Designing a minibinder against Immunity protein 8

The starting design is a 78-residue minibinder that lays its second helix across the strands of Immunity protein 8, from Clostridiaceae. Its third helix meets the target's N-terminus and the start of a target helix. All structures here are computed, and each change in binding is a model's prediction about the interface, not a measurement.

Target sequence: MCIRIVSLSIKPKEVLELLMRDVDGDLIHHEYHEIEDDIGFGYVVIEKFYTMPKHEKMIVVNTENLDHITNATIIVTPDYEEWVYHFDLESYDVCMDEIMEILDEYILEEREE

Starting design: MEMTQKELKEEIIEEFKELEKIEDKKAFFVFYGKLSGLINFYEKLSKGEDKEFFEKALKKANRKLEEFFEKIKKEKLQ

Co-folded model of the target and the binder:
């Protein structure tokens, strides 16, 4: 399981829209709930399919700015295909790296777990 | 109508029971997203010991997610 927590310079609604636009995968579900003007929380669930080798990953991103700082928790499930497990444990983070690259210019800080 | 801290905690406890019943992968991750969002929201509304309850609840949710993945992984390898 790969989990990363970042603060971002854009608002939660924008984070969700960016991920839905730019992550190359299938949108499974998303929600956004506005509590006050520009203050809210939401999440997105994306399934990403890889062809070499054939496997899938689930991506869950929760984001909120309830304290006026946009935070996002990024969760990528490990691949349970035997090929990835046996030959390249470090490629385990490839999906996470792609997500972090999409968010890179907006990342202000990354938190330790 | 305002909910009490007790009601918020009871809601989270019941949501964990529902999470344990979910066997479908996509449904589990959708429900996990909802649950972790609610826990984070209630944590931000809370102070002191009540806040600690929701912080611990989030850690529990993450452990349940890992357990679910390991179950699917084992079933796939058999």
């Amino acid at each position: 399981m790969c989990i990363r927590i970042v603060s971002l310079s854009i608002k939660p609604k924008e984070v969700l829209e960016l991920l839905m636009r730019d992550v190359d995968g299938d949108l499974i579900h998303h929600e956004y709930h506005e509590i006050e003007d520009d203050i809210g929380f939401g999440y997105v669930v994306i399934e990403k399919f890889y062809t070499m080798p054939k496997h899938e990953k689930m991506i869950v991103v929760n984001t909120e700015n309830l304290d006026h700082i946009t935070n996002a928790t990024i969760i990528v499930t490990p691949d349970y295909e035997e090929w990835v497990y046996h030959f390249d444990l470090e490629s385990y983070d490839v999906c996470m790296d792609e997500i972090m690259e999409i968010l890179d210019e907006y990342i202000l800080e990354e938190r330790e777990e | 109508m305002e909910m009490t801290q007790k009601e918020l905690k009871e809601e989270i406890i019941e949501e964990f029971k529902e999470l344990e019943k979910i066997e479908d992968k996509k449904a589990f991750f959708v429900f996990y997203g909802k649950l972790s969002g609610l826990i984070n929201f209630y944590e931000k509304l809370s102070k002191g010991e009540d806040k600690e309850f929701f912080e611990k609840a989030l850690k529990k949710a993450n452990r349940k997610l890992e357990e679910f993945f390991e179950k699917i992984k084992k079933e796939k390898l058999q």

On helix 2, the binder's F29 and Y32 cover nonpolar target side chains, while K25, K26 and K44 form salt bridges. On helix 3, F69 rests against target T77, P78 and Y80. Each variant is built on the template, the best design so far, and compared with it. Replacements are always in the binder, and target residues are identified as such.

1. What do N40→K and K73→E do together? N40 grazes target E64, and K73 lies against target Y80. The variant is expected to be a stronger binder and becomes the template. K40 only brushes target E64 and T73, and E73 stays on Y80. Elsewhere, V30, F69 and L77 gain packing against target V45, M1 and Y80, respectively. Better overall seating may explain the gain, though neither replacement can be credited alone.

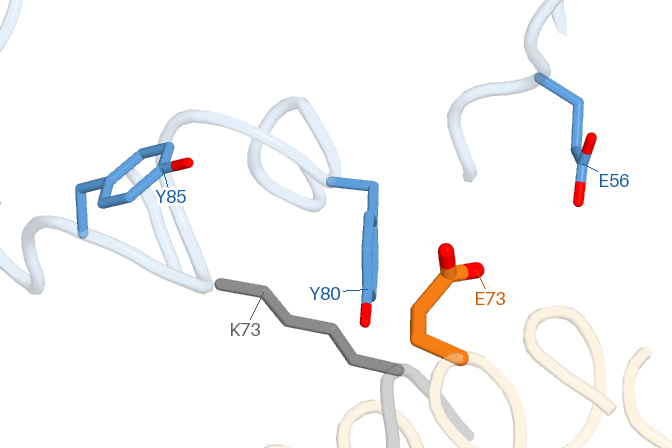
K73→E near target E56, Y80 and Y85, with the old side chain gray, the new one orange and target residues blue. Each close-up shows one of several predicted models, with close polar atoms joined by dashes; the text follows the consensus of the predictions, so the two can differ.

2. How does K25→N fare with G33→K? K25 forms salt bridges with target E47 and E56 and touches M58, while G33 sits just off target Y43, V60 and N62. A far weaker binder is expected, and the model cannot place it reliably. Lost charge pairing or a long lysine crowding the target's strands could be responsible.

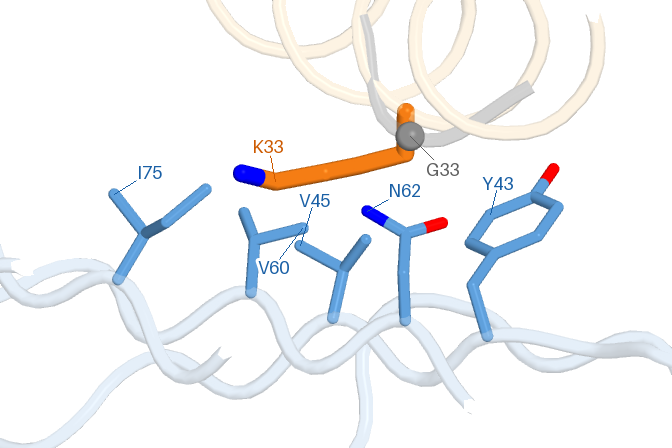
G33→K, overlaid on the template's pose, with target Y43, V60 and N62.

3. What follows from F29→E and F69→L? F29 covers target M58 and T77, and F69 meets target M1, T77 and P78. This variant is expected to bind more weakly. E29 retains only M58 and L69 only T77, and K25, K26 and V30 lose packing too. The rings probably cover this largely nonpolar surface better than a carboxylate and a smaller leucine.

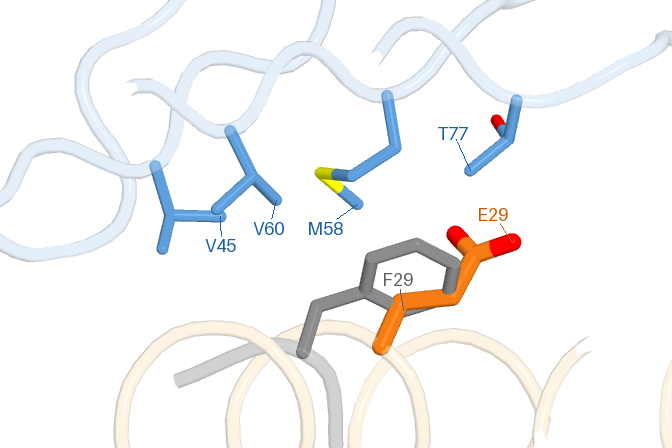
F29→E beside target V45, M58, V60 and T77.

4. What about D24→K, in the loop before helix 2? D24 has no lasting contact with the target. The result is expected to be a much weaker binder. K24 makes no lasting contact either, and K40 even gains a hydrogen bond to target T73, so the contacts do not explain it. Aspartate often caps the start of a helix, and it may do so here.

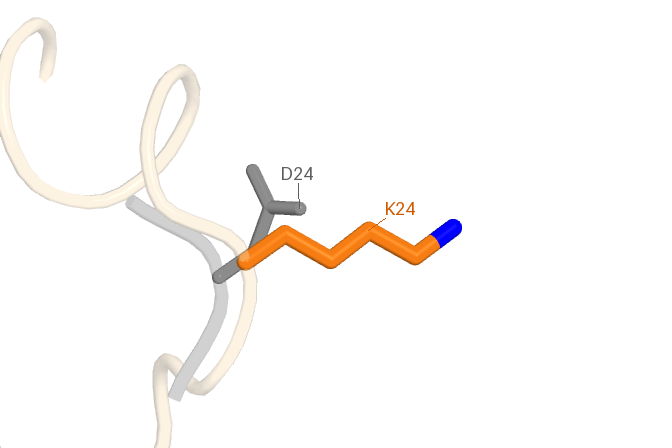
D24→K, with no target residue close enough to be drawn.

5. How does F69→N change things? The F69 ring lies against target M1, T77 and P78. The prediction is a weaker binder. N69 touches only T77, as leucine did, which suggests that spanning this patch takes a large nonpolar side chain.

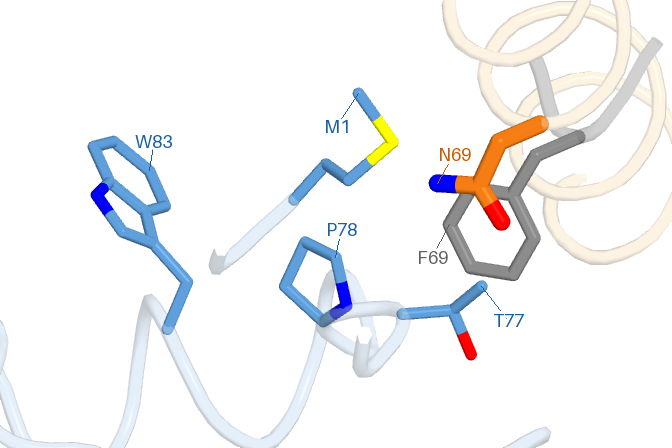
F69→N near target M1, T77, P78 and W83.

6. What happens with F41→I? The binder's F41 nestles against the target's I35, F41 and L66. Binding is expected to weaken. I41 misses target I35, and the packing that V30, F69 and L77 gained in the first variant disappears. Isoleucine is hydrophobic too, but it seems to lack the ring's reach.

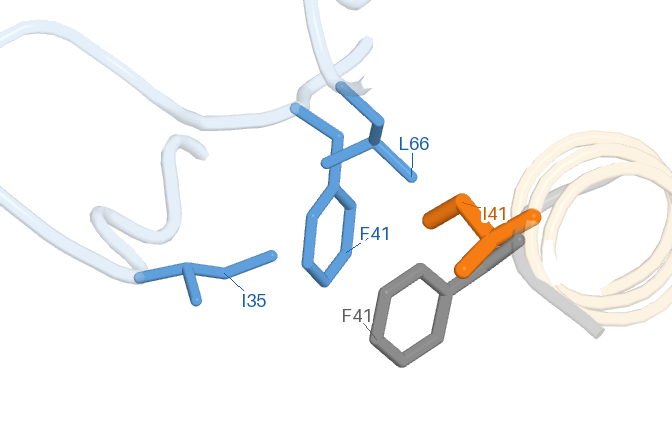
F41→I among the target's I35, F41 and L66.

7. Where do K26→M and F29→Y lead? K26 touches target I28 and pairs with E47, while F29 rests on target M58 and T77. The pair is expected to give a weaker binder. Y29 keeps the ring's contacts, and M26 lies against target I28, E47 and M58, but the salt bridge is gone and K25, V30 and F69 lose packing. The missing charge or the added hydroxyl could be the cost.

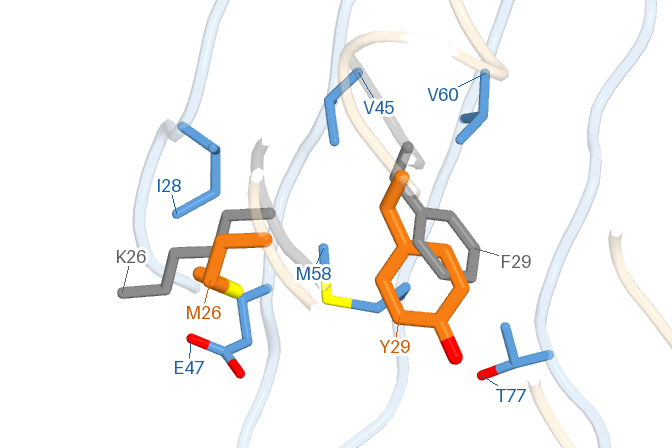
K26→M and F29→Y with target I28, E47, M58 and T77.

8. How do V30→I, E66→Q and E70→L combine? V30 touches target H29 and V45, E66 target M1, and E70 target W83. Again a weaker binder is expected. I30 trades V45 for target I28, Q66 moves to W83, and L70 meets target Y80 and W83. F69 also lets go of M1, so the new contacts may not repay those lost at M1 and V45.

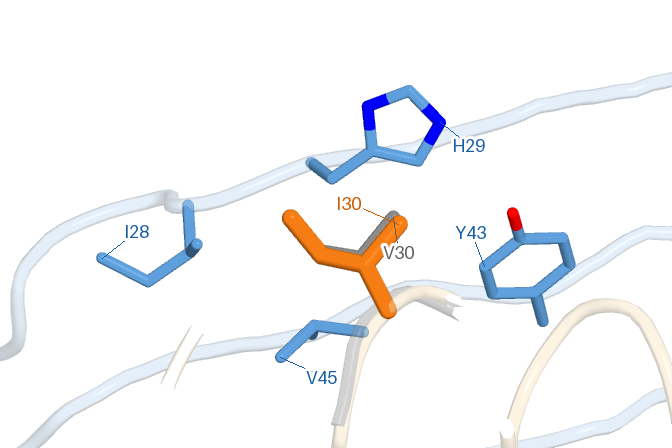
V30→I near target I28, H29, Y43 and V45.

9. What comes of K34→D, L65→R and L77→F? The original residues lie against target Y43, M1 and Y80, respectively. This variant is expected to be far weaker, and no dependable bound structure emerges. Aspartate lacks lysine's long aliphatic stem, and arginine brings charge to a nonpolar contact, but the three effects cannot be separated.

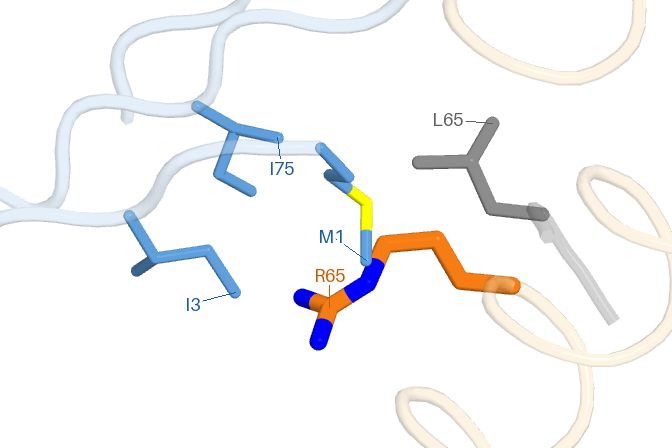
L65→R near target M1, I3 and I75.

10. And K34→R, F41→Y and I72→K? K34 leans on target Y43, the binder's F41 sits among target I35, F41 and L66, and I72 makes no persistent target contact. Together they are expected to make a stronger binder, and all three enter the template. R34 and Y41 keep the same partners, and K72 stays clear of the target. The long cation and the aromatic ring are preserved, but the contacts leave the gain unexplained.

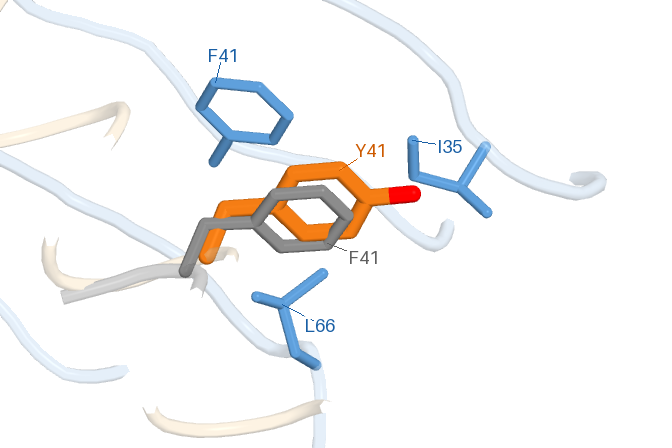
F41→Y among the target's I35, F41 and L66.

11. What does the methyl group of G33→A do? G33 only skims target Y43, V60 and N62. The variant is expected to be a far stronger binder and takes over as the template. A33 now presses against Y43, probably filling a small gap, and alanine also favors a helix more than glycine does. The gain comes even though K25 loses its bridge to target E47, F29 loses a contact with V60, and E73 approaches the like-charged target E56.

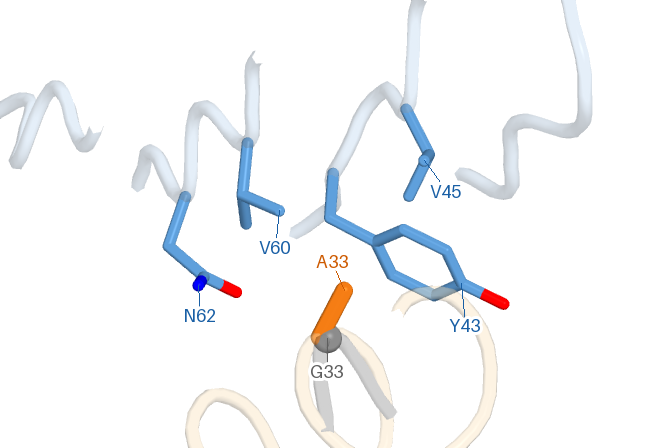
G33→A facing target Y43, V45, V60 and N62.

12. What is the effect of K25→R, A33→Y and E73→M? K25 pairs with target E56 and touches M58, A33 meets target Y43, and E73 lies on target Y80 near E56. Predicted binding is much weaker, with no trustworthy placement on the target. Tyrosine may not fit where a methyl group does, although the other replacements could contribute.

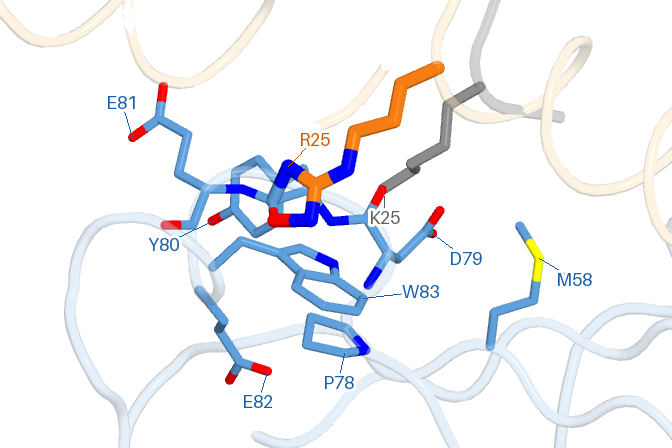
K25→R near target M58, P78, Y80 and W83.

13. How do Y41→L and K44→R play out? Y41 contacts target I35, F41 and L66, while K44 touches L66 and bridges to target E64 and D67. A much weaker binder is expected. L41 misses I35, as isoleucine did, and R44 keeps the salt bridges but nears the positive target R111. E66 and F69 also lose contacts with target M1. Both the lost ring and charge repulsion are plausible causes.

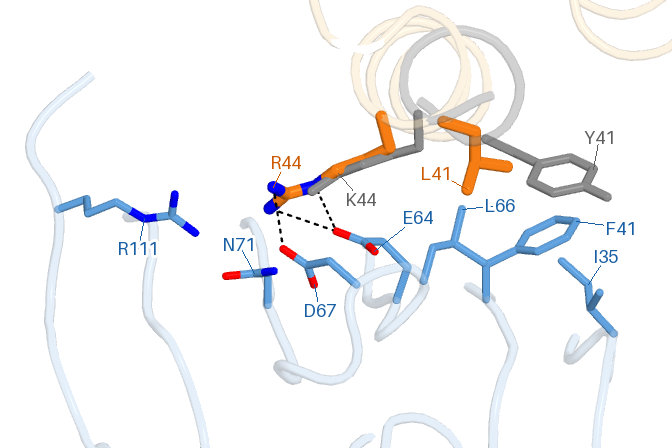
Y41→L and K44→R with target I35, F41, E64, L66, D67 and R111.

14. What about F29→I, V30→I and E73→K? F29 covers target M58 and T77, V30 target H29 and V45, and E73 target Y80, close to E56. This combination is expected to bind far more weakly. I29 exchanges T77 for V45, I30 again swaps V45 for target I28, and K73 shifts to target W83. L65 and K76 gain packing, but contacts with target M1 are lost, suggesting that the helices settle less favorably.

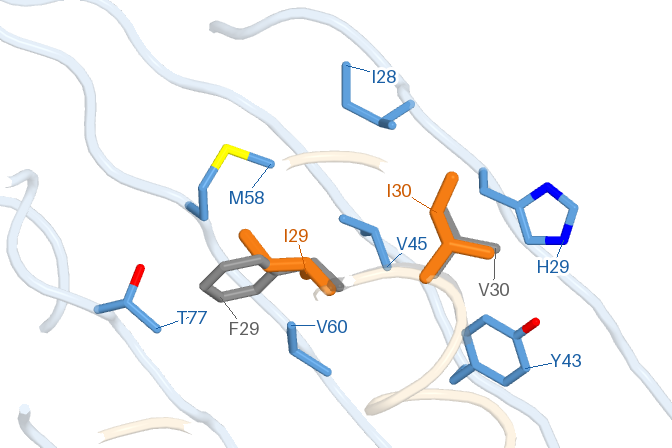
F29→I and V30→I near target I28, H29, V45, M58 and T77.

15. What do S36→V and K44→S bring? S36 hydrogen-bonds to target N62, and K44 bridges to target E64 and D67 while touching L66. The variant is expected to be a stronger binder and is the new template. V36 packs against N62, and S44 keeps only L66. Meanwhile, the A33 backbone hydrogen-bonds to N62, K40 bonds to target T73, and L65 reaches target I75. A snugger fit may outweigh the lost salt bridges.

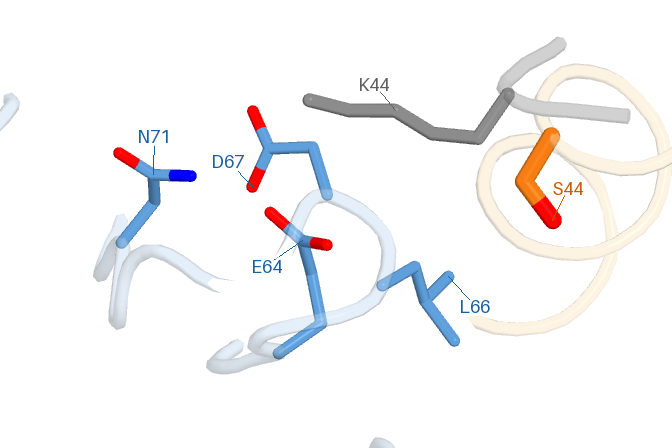
K44→S beside target E64, L66, D67 and N71.

16. How do E66→D, E70→N and K76→A compare? E66 lies against target M1 and hydrogen-bonds to its backbone, E70 has no regular partner, and K76 pairs with target E56. The expectation is a weaker binder. D66 scarcely reaches M1, and neither N70 nor A76 holds a target contact. E73 no longer sits near E56, but that relief apparently does not offset the lost polar links.

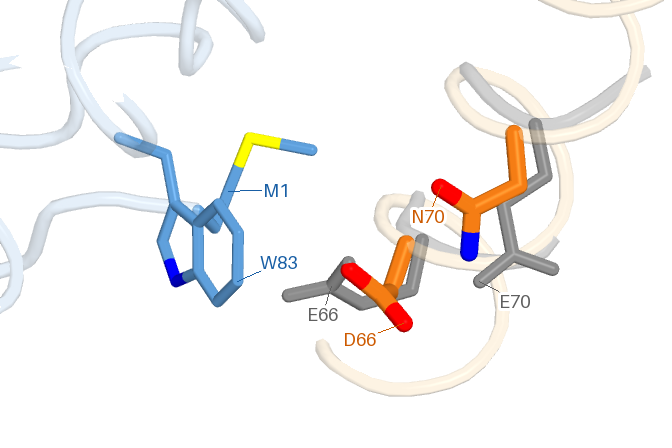
E66→D and E70→N near target M1 and W83.

17. What results from K26→R and A33→L? K26 touches target I28 and pairs with E47, while A33 meets target Y43 and N62. The variant is expected to be a far weaker binder, and its position on the target is uncertain. Arginine preserves the charge, so crowding by leucine is the likelier cause, though it is not tested alone.

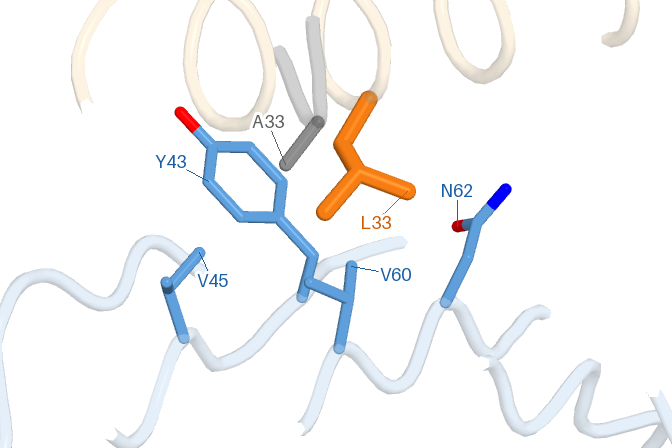
A33→L facing target Y43, V45, V60 and N62.

18. How does F29→W go with Y41→K? F29 rests on target M58 and T77, and Y41 on target I35, F41 and L66. Far weaker binding is expected, and the model finds no convincing complex. Tryptophan may be too bulky for its site, and lysine puts a charge against a hydrophobic patch.

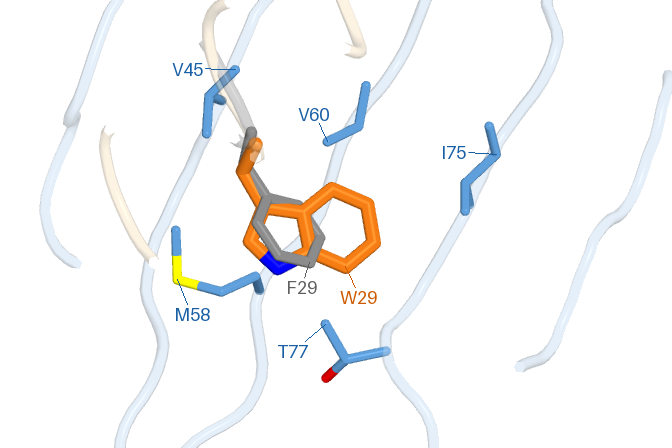
F29→W near target M58, V60, I75 and T77.

The best design overall is variant 15, which carries G33→A, K34→R, S36→V, N40→K, F41→Y, K44→S, I72→K and K73→E. It is expected to be a far stronger binder than the start, and its interface is predicted with confidence.

Final design: MEMTQKELKEEIIEEFKELEKIEDKKAFFVFYARLVGLIKYYESLSKGEDKEFFEKALKKANRKLEEFFEKKEKEKLQ

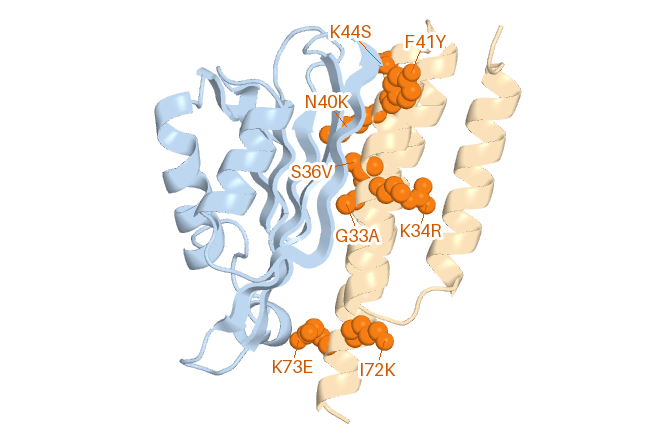
The final complex, with the target pale blue, the binder pale orange and side chains that differ from the start as orange spheres.

The predictions favor a close fit of helix 2 against the target's strands, supported by aromatic rings. The best-supported choices, each tested alone, are alanine at binder position 33 against target Y43, a ring at 41 reaching target I35, F41 and L66, phenylalanine at 69 over target M1, T77 and P78, and aspartate kept at loop position 24.

Combined replacements suggest keeping F29 on target M58 and T77, V30 on target V45, and L65 and E66 at target M1. They also favor lysines at 25, 26 and 76 facing target E47 and E56, and a long cation at 34 along target Y43. The salt bridges from position 44 appear dispensable, at least with valine at 36. The changes to avoid are shrinking the rings at 41 or 69, putting lysine at 24 and, judging from combined variants, placing a bulky side chain at 33 or a charge on the hydrophobic patches.